User: What is the target, and where does the binder sit on it?

Reply: It is a Microlunatus protein, possibly a single domain, from the polyketide cyclase / dehydrase and lipid transport family. The site spans several strands and neighbouring loops, where an 80-residue minibinder lays two helices. All structures and effects here are computed by comparing predicted interfaces, and none is measured.

User: The target sequence is: MLLVTASVRADATAAAAWRAVIDWPGQARWIPLTMVRVRTGHATGLGVRVEAFSGLRVGPLRFGLLDRFVVAGWREPDADGGPGEVEVLHLGPGFTGVGTIQVLSVPGGSIIAVTESFLPPGGAVVAPLVRPLLPLLRAGLSFSLRRLARLLSRELA

The starting binder is: DEEKELEEKKKDFKELLKDLKKYAKVQLKETKDPEDRKQILKTVRRIALKNFDQRKDFLGKIDDDFLKRFKKAFKFMKKF

Predicted starting complex, target first:
């Protein structure tokens, strides 16, 4: 089991950050090389199913990871400062695991924290080979979170 | 209408339980360390309970037979 965690501080309120986090198709604006499609008739709350593809498209050919997930936990941020949290179950084929995004209210803005606990393609056999790459994966996740924070700052202006 | 919404929510919950069970089977098959296996079961149990608790008003409109099957599946996961 591999674990990656990253966070970023945003100038936006927790409510604004939450709206951006749960805007599943909008993830393409802050996650590089990624397209996202909602598969369910509803887009918020428990049971939302999402397909995300991260990678390159060369004409009709696609090279990357397909991530199918379902929302298995949902808590909207409180007006009293209670944290927002969405928890997803990654179904594969790209990887399987549990992901959590938390949005916390802090003085002057919010904190967006992501945790991913997963098995890569090939499962436990491949996981030791991926473990040395975790710092790179965390850096990529942090990069995406910094892009999200920048987008939120622009919408404030 | 109301009946259509209830059936959709019932279907969503059944699908989530199937996916959660499949997730648990895959993770436990791929994981040998006893402490890691305990964490997998704790995670599965937490997700199952959270989803049951967040839907209990809805679940009260589903028949008792469905609720028995959910409780049986949860009890099975406690063994691990």

Each mutant is compared with the parent, the best binder so far. What do E15V and I47M do?

Reply: Binder Glu15 forms a salt bridge with target Arg49, and Ile47 rests against target Glu87. The pair is predicted to weaken binding. The mutant has no reliable placement, so the cause is uncertain, though valine cannot pair with arginine's charge.

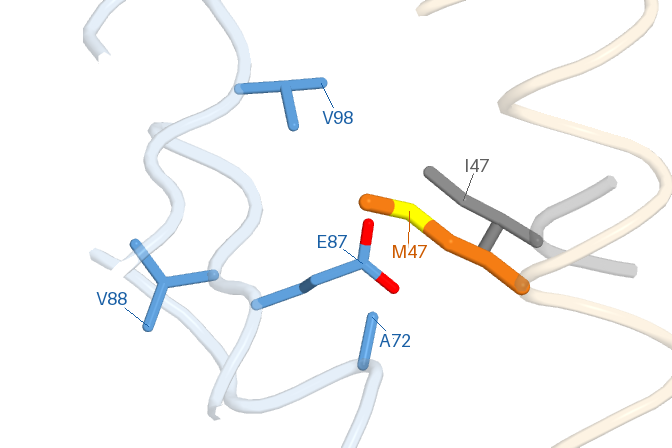
I47M near target Ala72, Glu87 and Val98, with the old side chain gray, the new orange and target residues blue. Here and below, any dashes link polar atoms that lie close in one sampled model; the text goes by what most predictions agree on, which may be fewer bonds.

User: How about Q54L with K56E?

Reply: Binder Gln54 touches target Leu46 and hydrogen-bonds to the Trp74 backbone; Lys56 has no lasting contact. Predicted binding is reduced, and the complex is poorly defined. Leucine's inability to make that hydrogen bond may contribute.

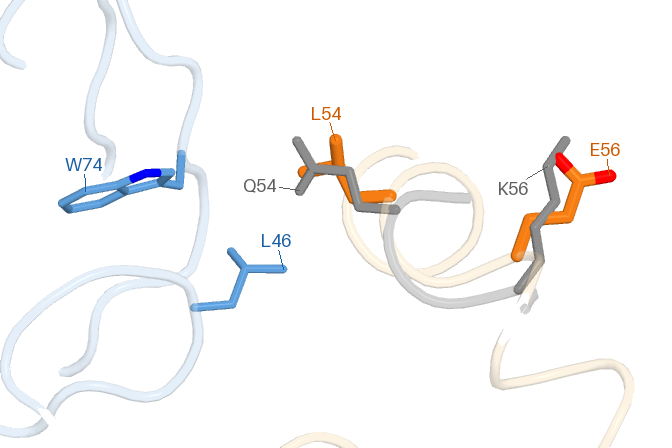
Q54L and K56E with target Leu46 and Trp74.

User: And Q27N with R46F?

Reply: Binder Gln27 hydrogen-bonds to target Thr96 and touches Leu119, while Arg46 pairs with target Glu87. These changes are predicted to weaken binding, leaving no trustworthy arrangement. Phenylalanine removes a charge pair, a plausible but unproven cause.

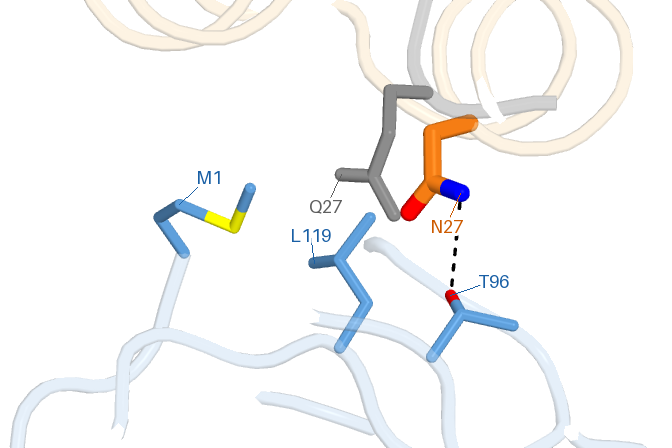
Q27N beside target Met1, Thr96 and Leu119.

User: What if Q27N comes with E15D and T31H?

Reply: Binder Glu15 pairs with target Arg49, Gln27 meets target Thr96 and Leu119, and Thr31, in a loop, has no regular partner. Predicted binding is improved, and this becomes the parent. Asn27 keeps both contacts, while Asp15 only grazes Arg49. His31 lies against target Leu119 and Gly123 and hydrogen-bonds to the Pro120 backbone. Binder Asp36 and Ile40 also reach Leu119. Fuller coverage of this patch probably helps, though no change is isolated.

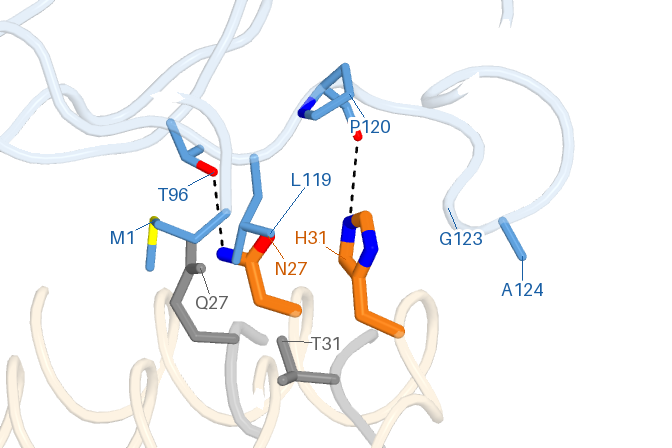
Q27N and T31H with target Thr96, Leu119, Pro120 and Gly123.

User: What about H31Q, Q54K and R55Y?

Reply: Binder His31 holds target Leu119, Pro120 and Gly123. Gln54 and Arg55 touch target Leu46, and Gln54 also bonds to the Trp74 backbone. Predicted binding is sharply reduced. Both Leu46 contacts survive, but Gln31 loses Gly123 and Lys54 loses the hydrogen bond. Either loss could matter.

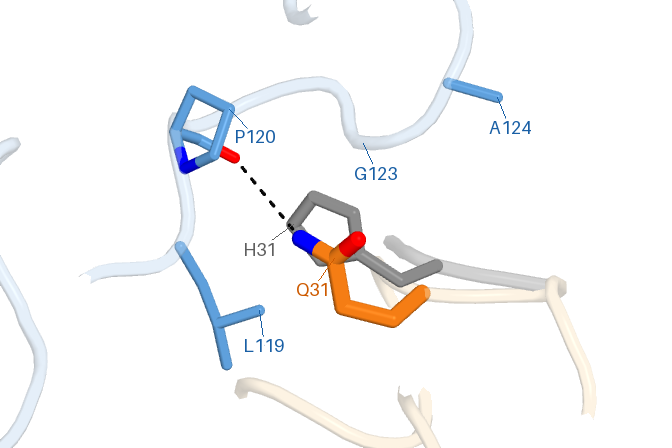
H31Q beside target Leu119, Pro120 and Gly123.

User: How do Y23I and E30V fare?

Reply: Binder Tyr23 lies on target Leu89 and Thr96, and Glu30 hydrogen-bonds to the target's Gly122 backbone. The changes are predicted to weaken binding. Ile23 keeps both partners and adds Leu91, while Val30 touches Gly122 without bonding. The added hydrophobic contact may not repay the lost ring and hydrogen bond.

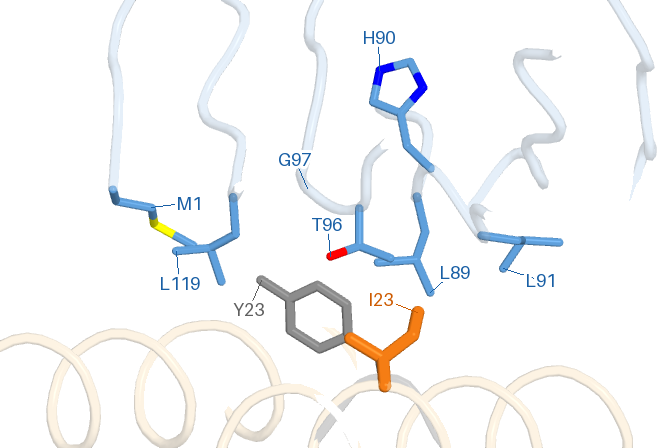
Y23I with target Leu89, Leu91 and Thr96.

User: And E30K with T43S?

Reply: Binder Glu30 bonds to the target's Gly122 backbone, and Thr43 skims target Val98. Predicted binding is essentially unchanged, so the parent stays. Lys30 bonds to the Pro121 backbone instead, and Ser43 still skims Val98. A backbone offers both donors and acceptors, which may let this loop accommodate either charge here.

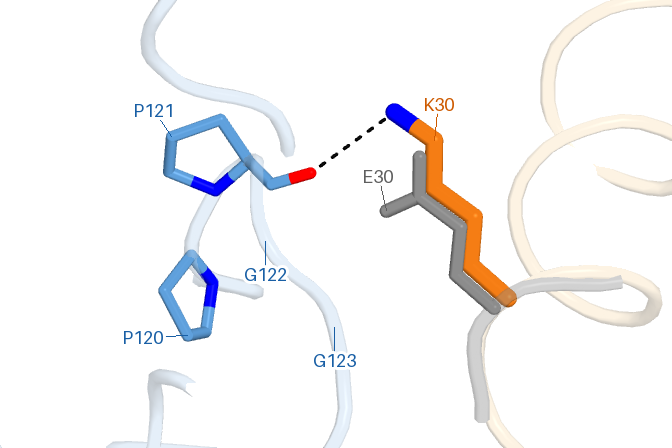
E30K beside target Pro121 and Gly122.

User: What do Y23Q and R46L do?

Reply: Binder Tyr23 covers target Leu89 and Thr96, and Arg46 pairs with target Glu87. The mutant is predicted to weaken binding greatly and has no dependable position. Removing an aromatic surface and a salt bridge together may leave too little to anchor the helices.

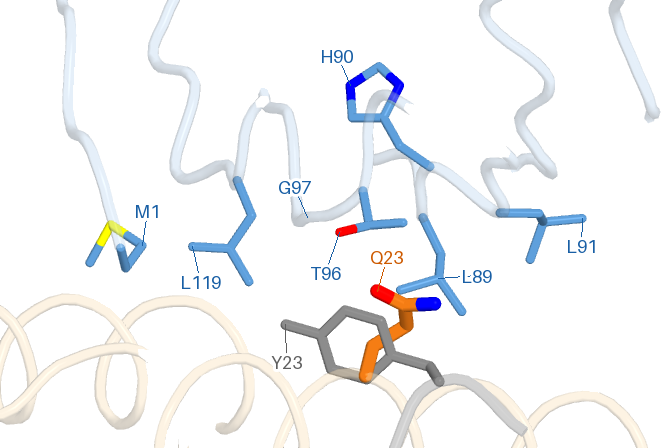
Y23Q with target Leu89, Thr96 and Gly97.

User: What about D19Y with R46Q?

Reply: Binder Asp19 pairs with target Arg49 and touches Leu91; Arg46 pairs with target Glu87. Predicted binding is reduced. Tyr19 leans on Arg49 and Leu91, but Gln46 has no stable contact, and binder His31 and Gln54 lose their hydrogen bonds to the target backbone. Neutral side chains seem poor substitutes for the two charge pairs.

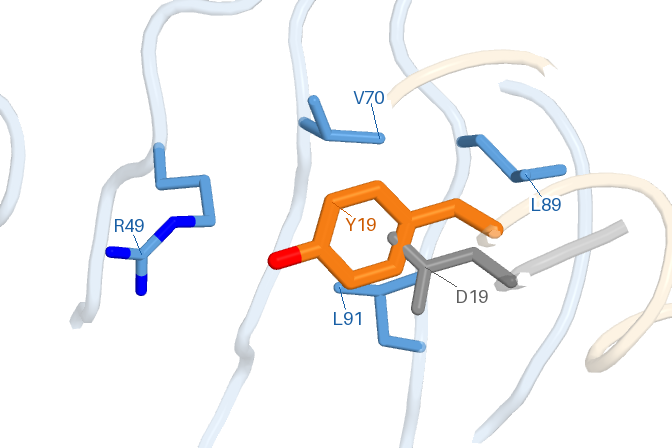
D19Y beside target Arg49 and Leu91.

User: And E2S, D19A and N51K?

Reply: Binder Glu2 has no settled contact, Asp19 meets target Arg49 and Leu91, and Asn51 touches target Ala72 and bonds to its backbone. Predicted binding is much reduced, with no credible complex. Alanine cannot form Asp19's salt bridge, though the long, charged Lys51 could also contribute.

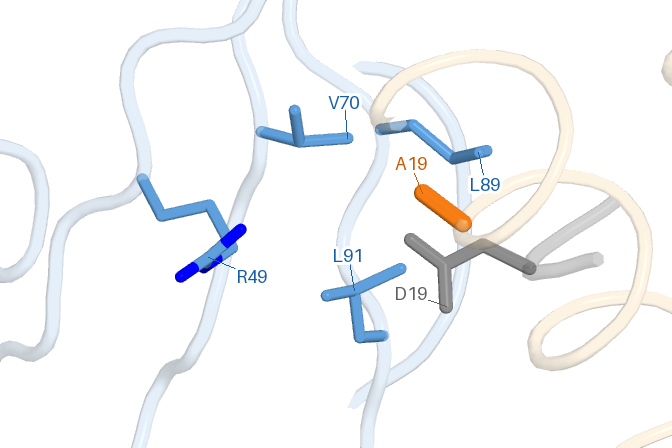
D19A near target Arg49 and Leu91.

User: How about T43N with K50I?

Reply: Binder Thr43 brushes target Val98, and Lys50 forms a salt bridge with target Glu87. Predicted binding is about the same, and neither change is kept. Asn43 sits more firmly on Val98, while Ile50 only grazes Ala72, Gly73 and Glu87. This bridge may be dispensable while binder Arg46 remains, or Asn43 may compensate.

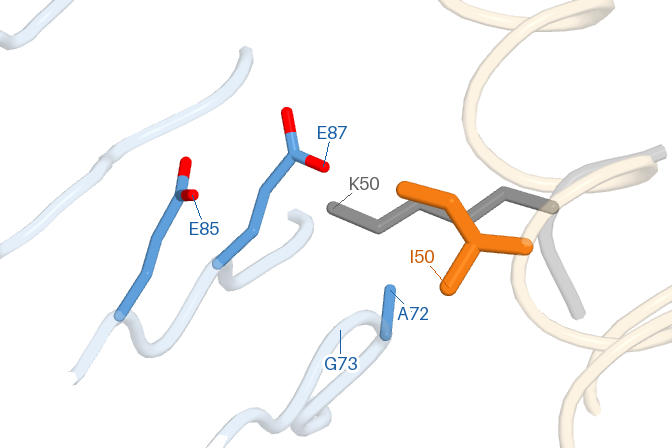
K50I with target Ala72, Gly73 and Glu87.

User: What happens with Y23H, N27V and H31T?

Reply: Binder Tyr23 touches target Leu89 and Thr96, Asn27 meets target Thr96 and Leu119, and His31 holds target Leu119, Pro120 and Gly123. The trio is predicted to weaken binding. His23 touches Leu89 and Gly97 and takes over the Thr96 hydrogen bond, while Val27 touches Met1 and Leu119. Thr31 makes no lasting contact, and binder Asp36 and Ile40 leave Leu119, so thinner coverage there is a likely cost.

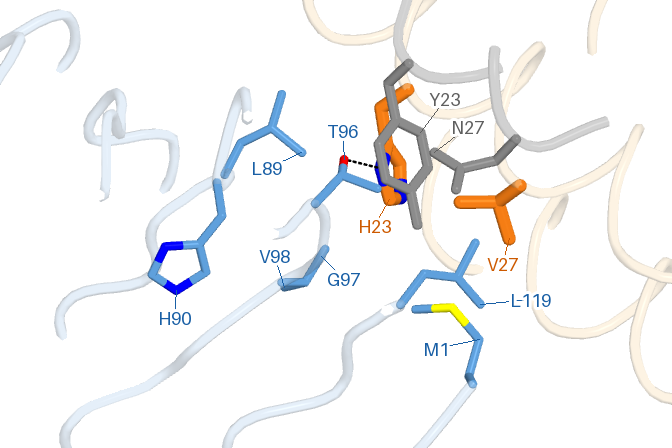
Y23H and N27V with target Met1, Leu89, Thr96 and Leu119.

User: And L16V with I40W?

Reply: Binder Leu16 lightly touches target Arg49, Val70, Ala72 and Leu89, and Ile40 rests on target Leu119. Predicted binding is greatly reduced, and the placement is unreliable. Tryptophan may be too bulky beside Leu119, or valine too short to reach its strands.

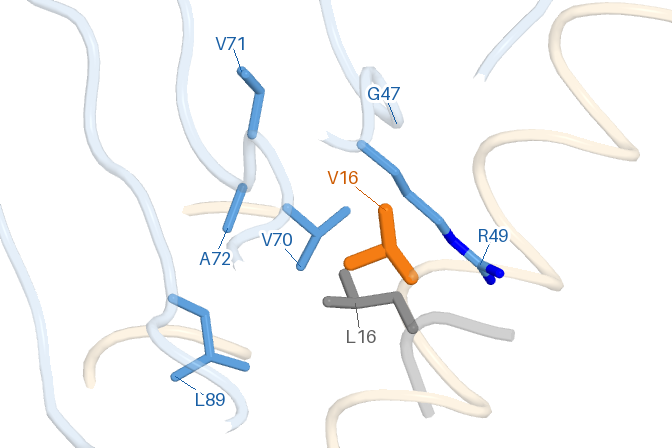
L16V near target Arg49, Val70, Ala72 and Leu89.

User: What about E8Q with Q39F?

Reply: Binder Glu8 has no regular partner, and Gln39 just reaches target Met1. The pair is predicted to strengthen binding and is carried forward. Gln8 brushes target His42, while Phe39 settles against target Met1, Gly97, Ser117 and Leu119. Binder Tyr23 gains a hydrogen bond to the Gly97 backbone, though His31 loses its own to Pro120. Glycine has no side chain, so the ring probably fills open space above the strand.

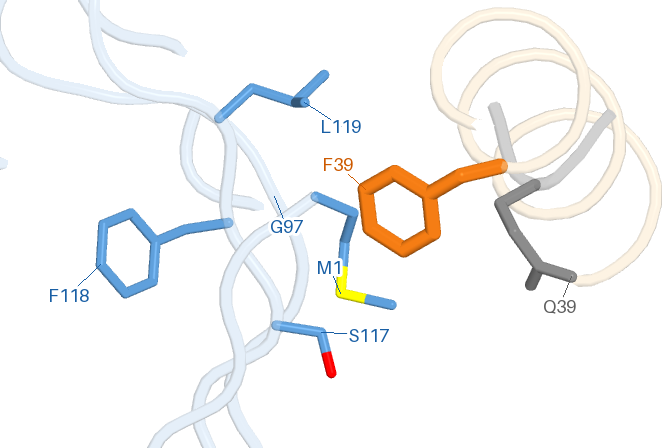
Q39F with target Met1, Gly97, Ser117 and Leu119.

User: How do F39L and T43V fare?

Reply: Binder Phe39 spans target Met1, Gly97, Ser117 and Leu119, and Thr43 now rests on target Val98. They are predicted to weaken binding substantially. Val43 keeps its contact, but Leu39 retains only Met1, and binder Tyr23 loses its Gly97 bond. This suggests position 39 needs a ring's breadth as well as hydrophobicity, although Val43 could share responsibility.

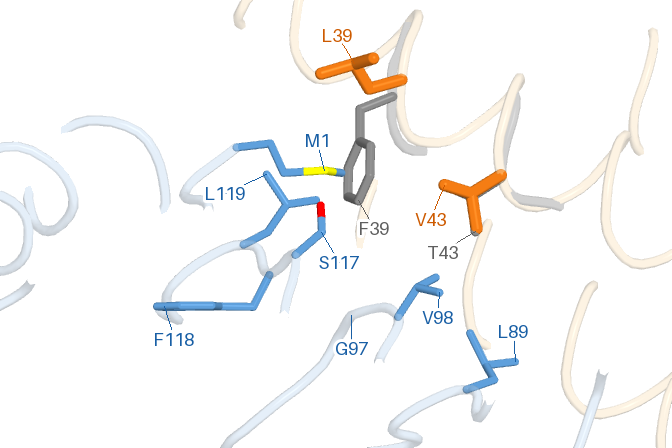
F39L and T43V with target Met1, Gly97, Val98 and Leu119.

User: And L16I with K71N?

Reply: Binder Leu16 skims target Arg49 and Val70, while Lys71, on the third helix, has no steady partner. Predicted binding is improved, making this the parent. Ile16 lightly touches target Gly47, Val70, Val71 and Ala72, and Asn71 stays unengaged. Binder Phe13 gains target Leu46, and Gln54 bonds to the Ala72 backbone in place of Asn51. A subtle repacking may be responsible, but the contacts give no clear explanation.

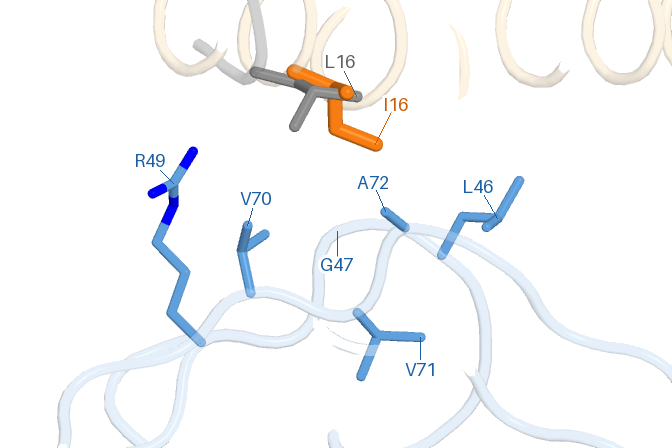
L16I near target Gly47, Val70, Val71 and Ala72.

User: What do E30K and T43S do on this parent?

Reply: Binder Glu30 bonds to the target's Gly122 backbone, and Thr43 rests on target Val98. This time predicted binding is reduced. Lys30 only grazes target Pro93, with no replacement hydrogen bond, and Ser43 loosens from Val98. Binder Phe13 also loses target Leu46. The same changes were neutral earlier, so their cost appears to depend on the surrounding fit.

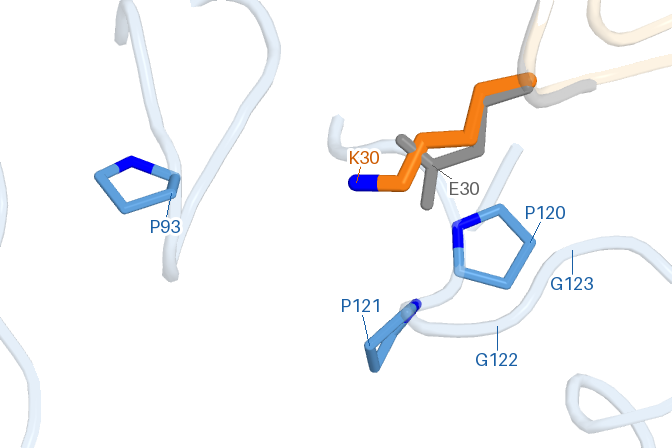
E30K with target Pro93, Pro121 and Gly122.

User: Which design is best overall?

Reply: The parent carrying E8Q, E15D, L16I, Q27N, T31H, Q39F and K71N. Its modelled interface is confident, and its predicted binding is greatly improved over the start.

Its sequence is: DEEKELEQKKKDFKDILKDLKKYAKVNLKEHKDPEDRKFILKTVRRIALKNFDQRKDFLGKIDDDFLKRFNKAFKFMKKF

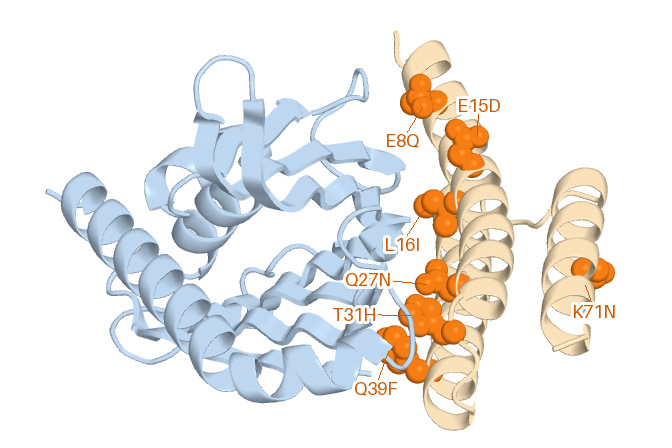
The final complex, with the target pale blue, the binder pale orange and side chains that differ from the start as orange spheres.

User: What does this target want from a binder?

Reply: The predictions favor broad coverage of the target's patch around Met1, Gly97 and Leu119. The binder supplies aromatic Phe39, His31 against the adjoining loop and aliphatic Ile40, with Tyr23 extending across target Leu89 and Thr96.

They also favor two charge pairs: an acid at binder position 19 for target Arg49, and arginine at 46 for target Glu87. Binder Lys50 looks more replaceable. Polar binder residues add hydrogen bonds, Asn27 to target Thr96, and Glu30, Asp36 and Gln54 to exposed target backbone. Binder Ile16 fits lightly near target Val70, and Thr43 rests on target Val98.

The predictions disfavor mutants that drop the rings at binder positions 23, 31 or 39, neutralize 19 or 46, replace Gln54, or combine a smaller residue at 16 with a bulky one at 40. Because the changes come in groups, each single-position preference remains an inference.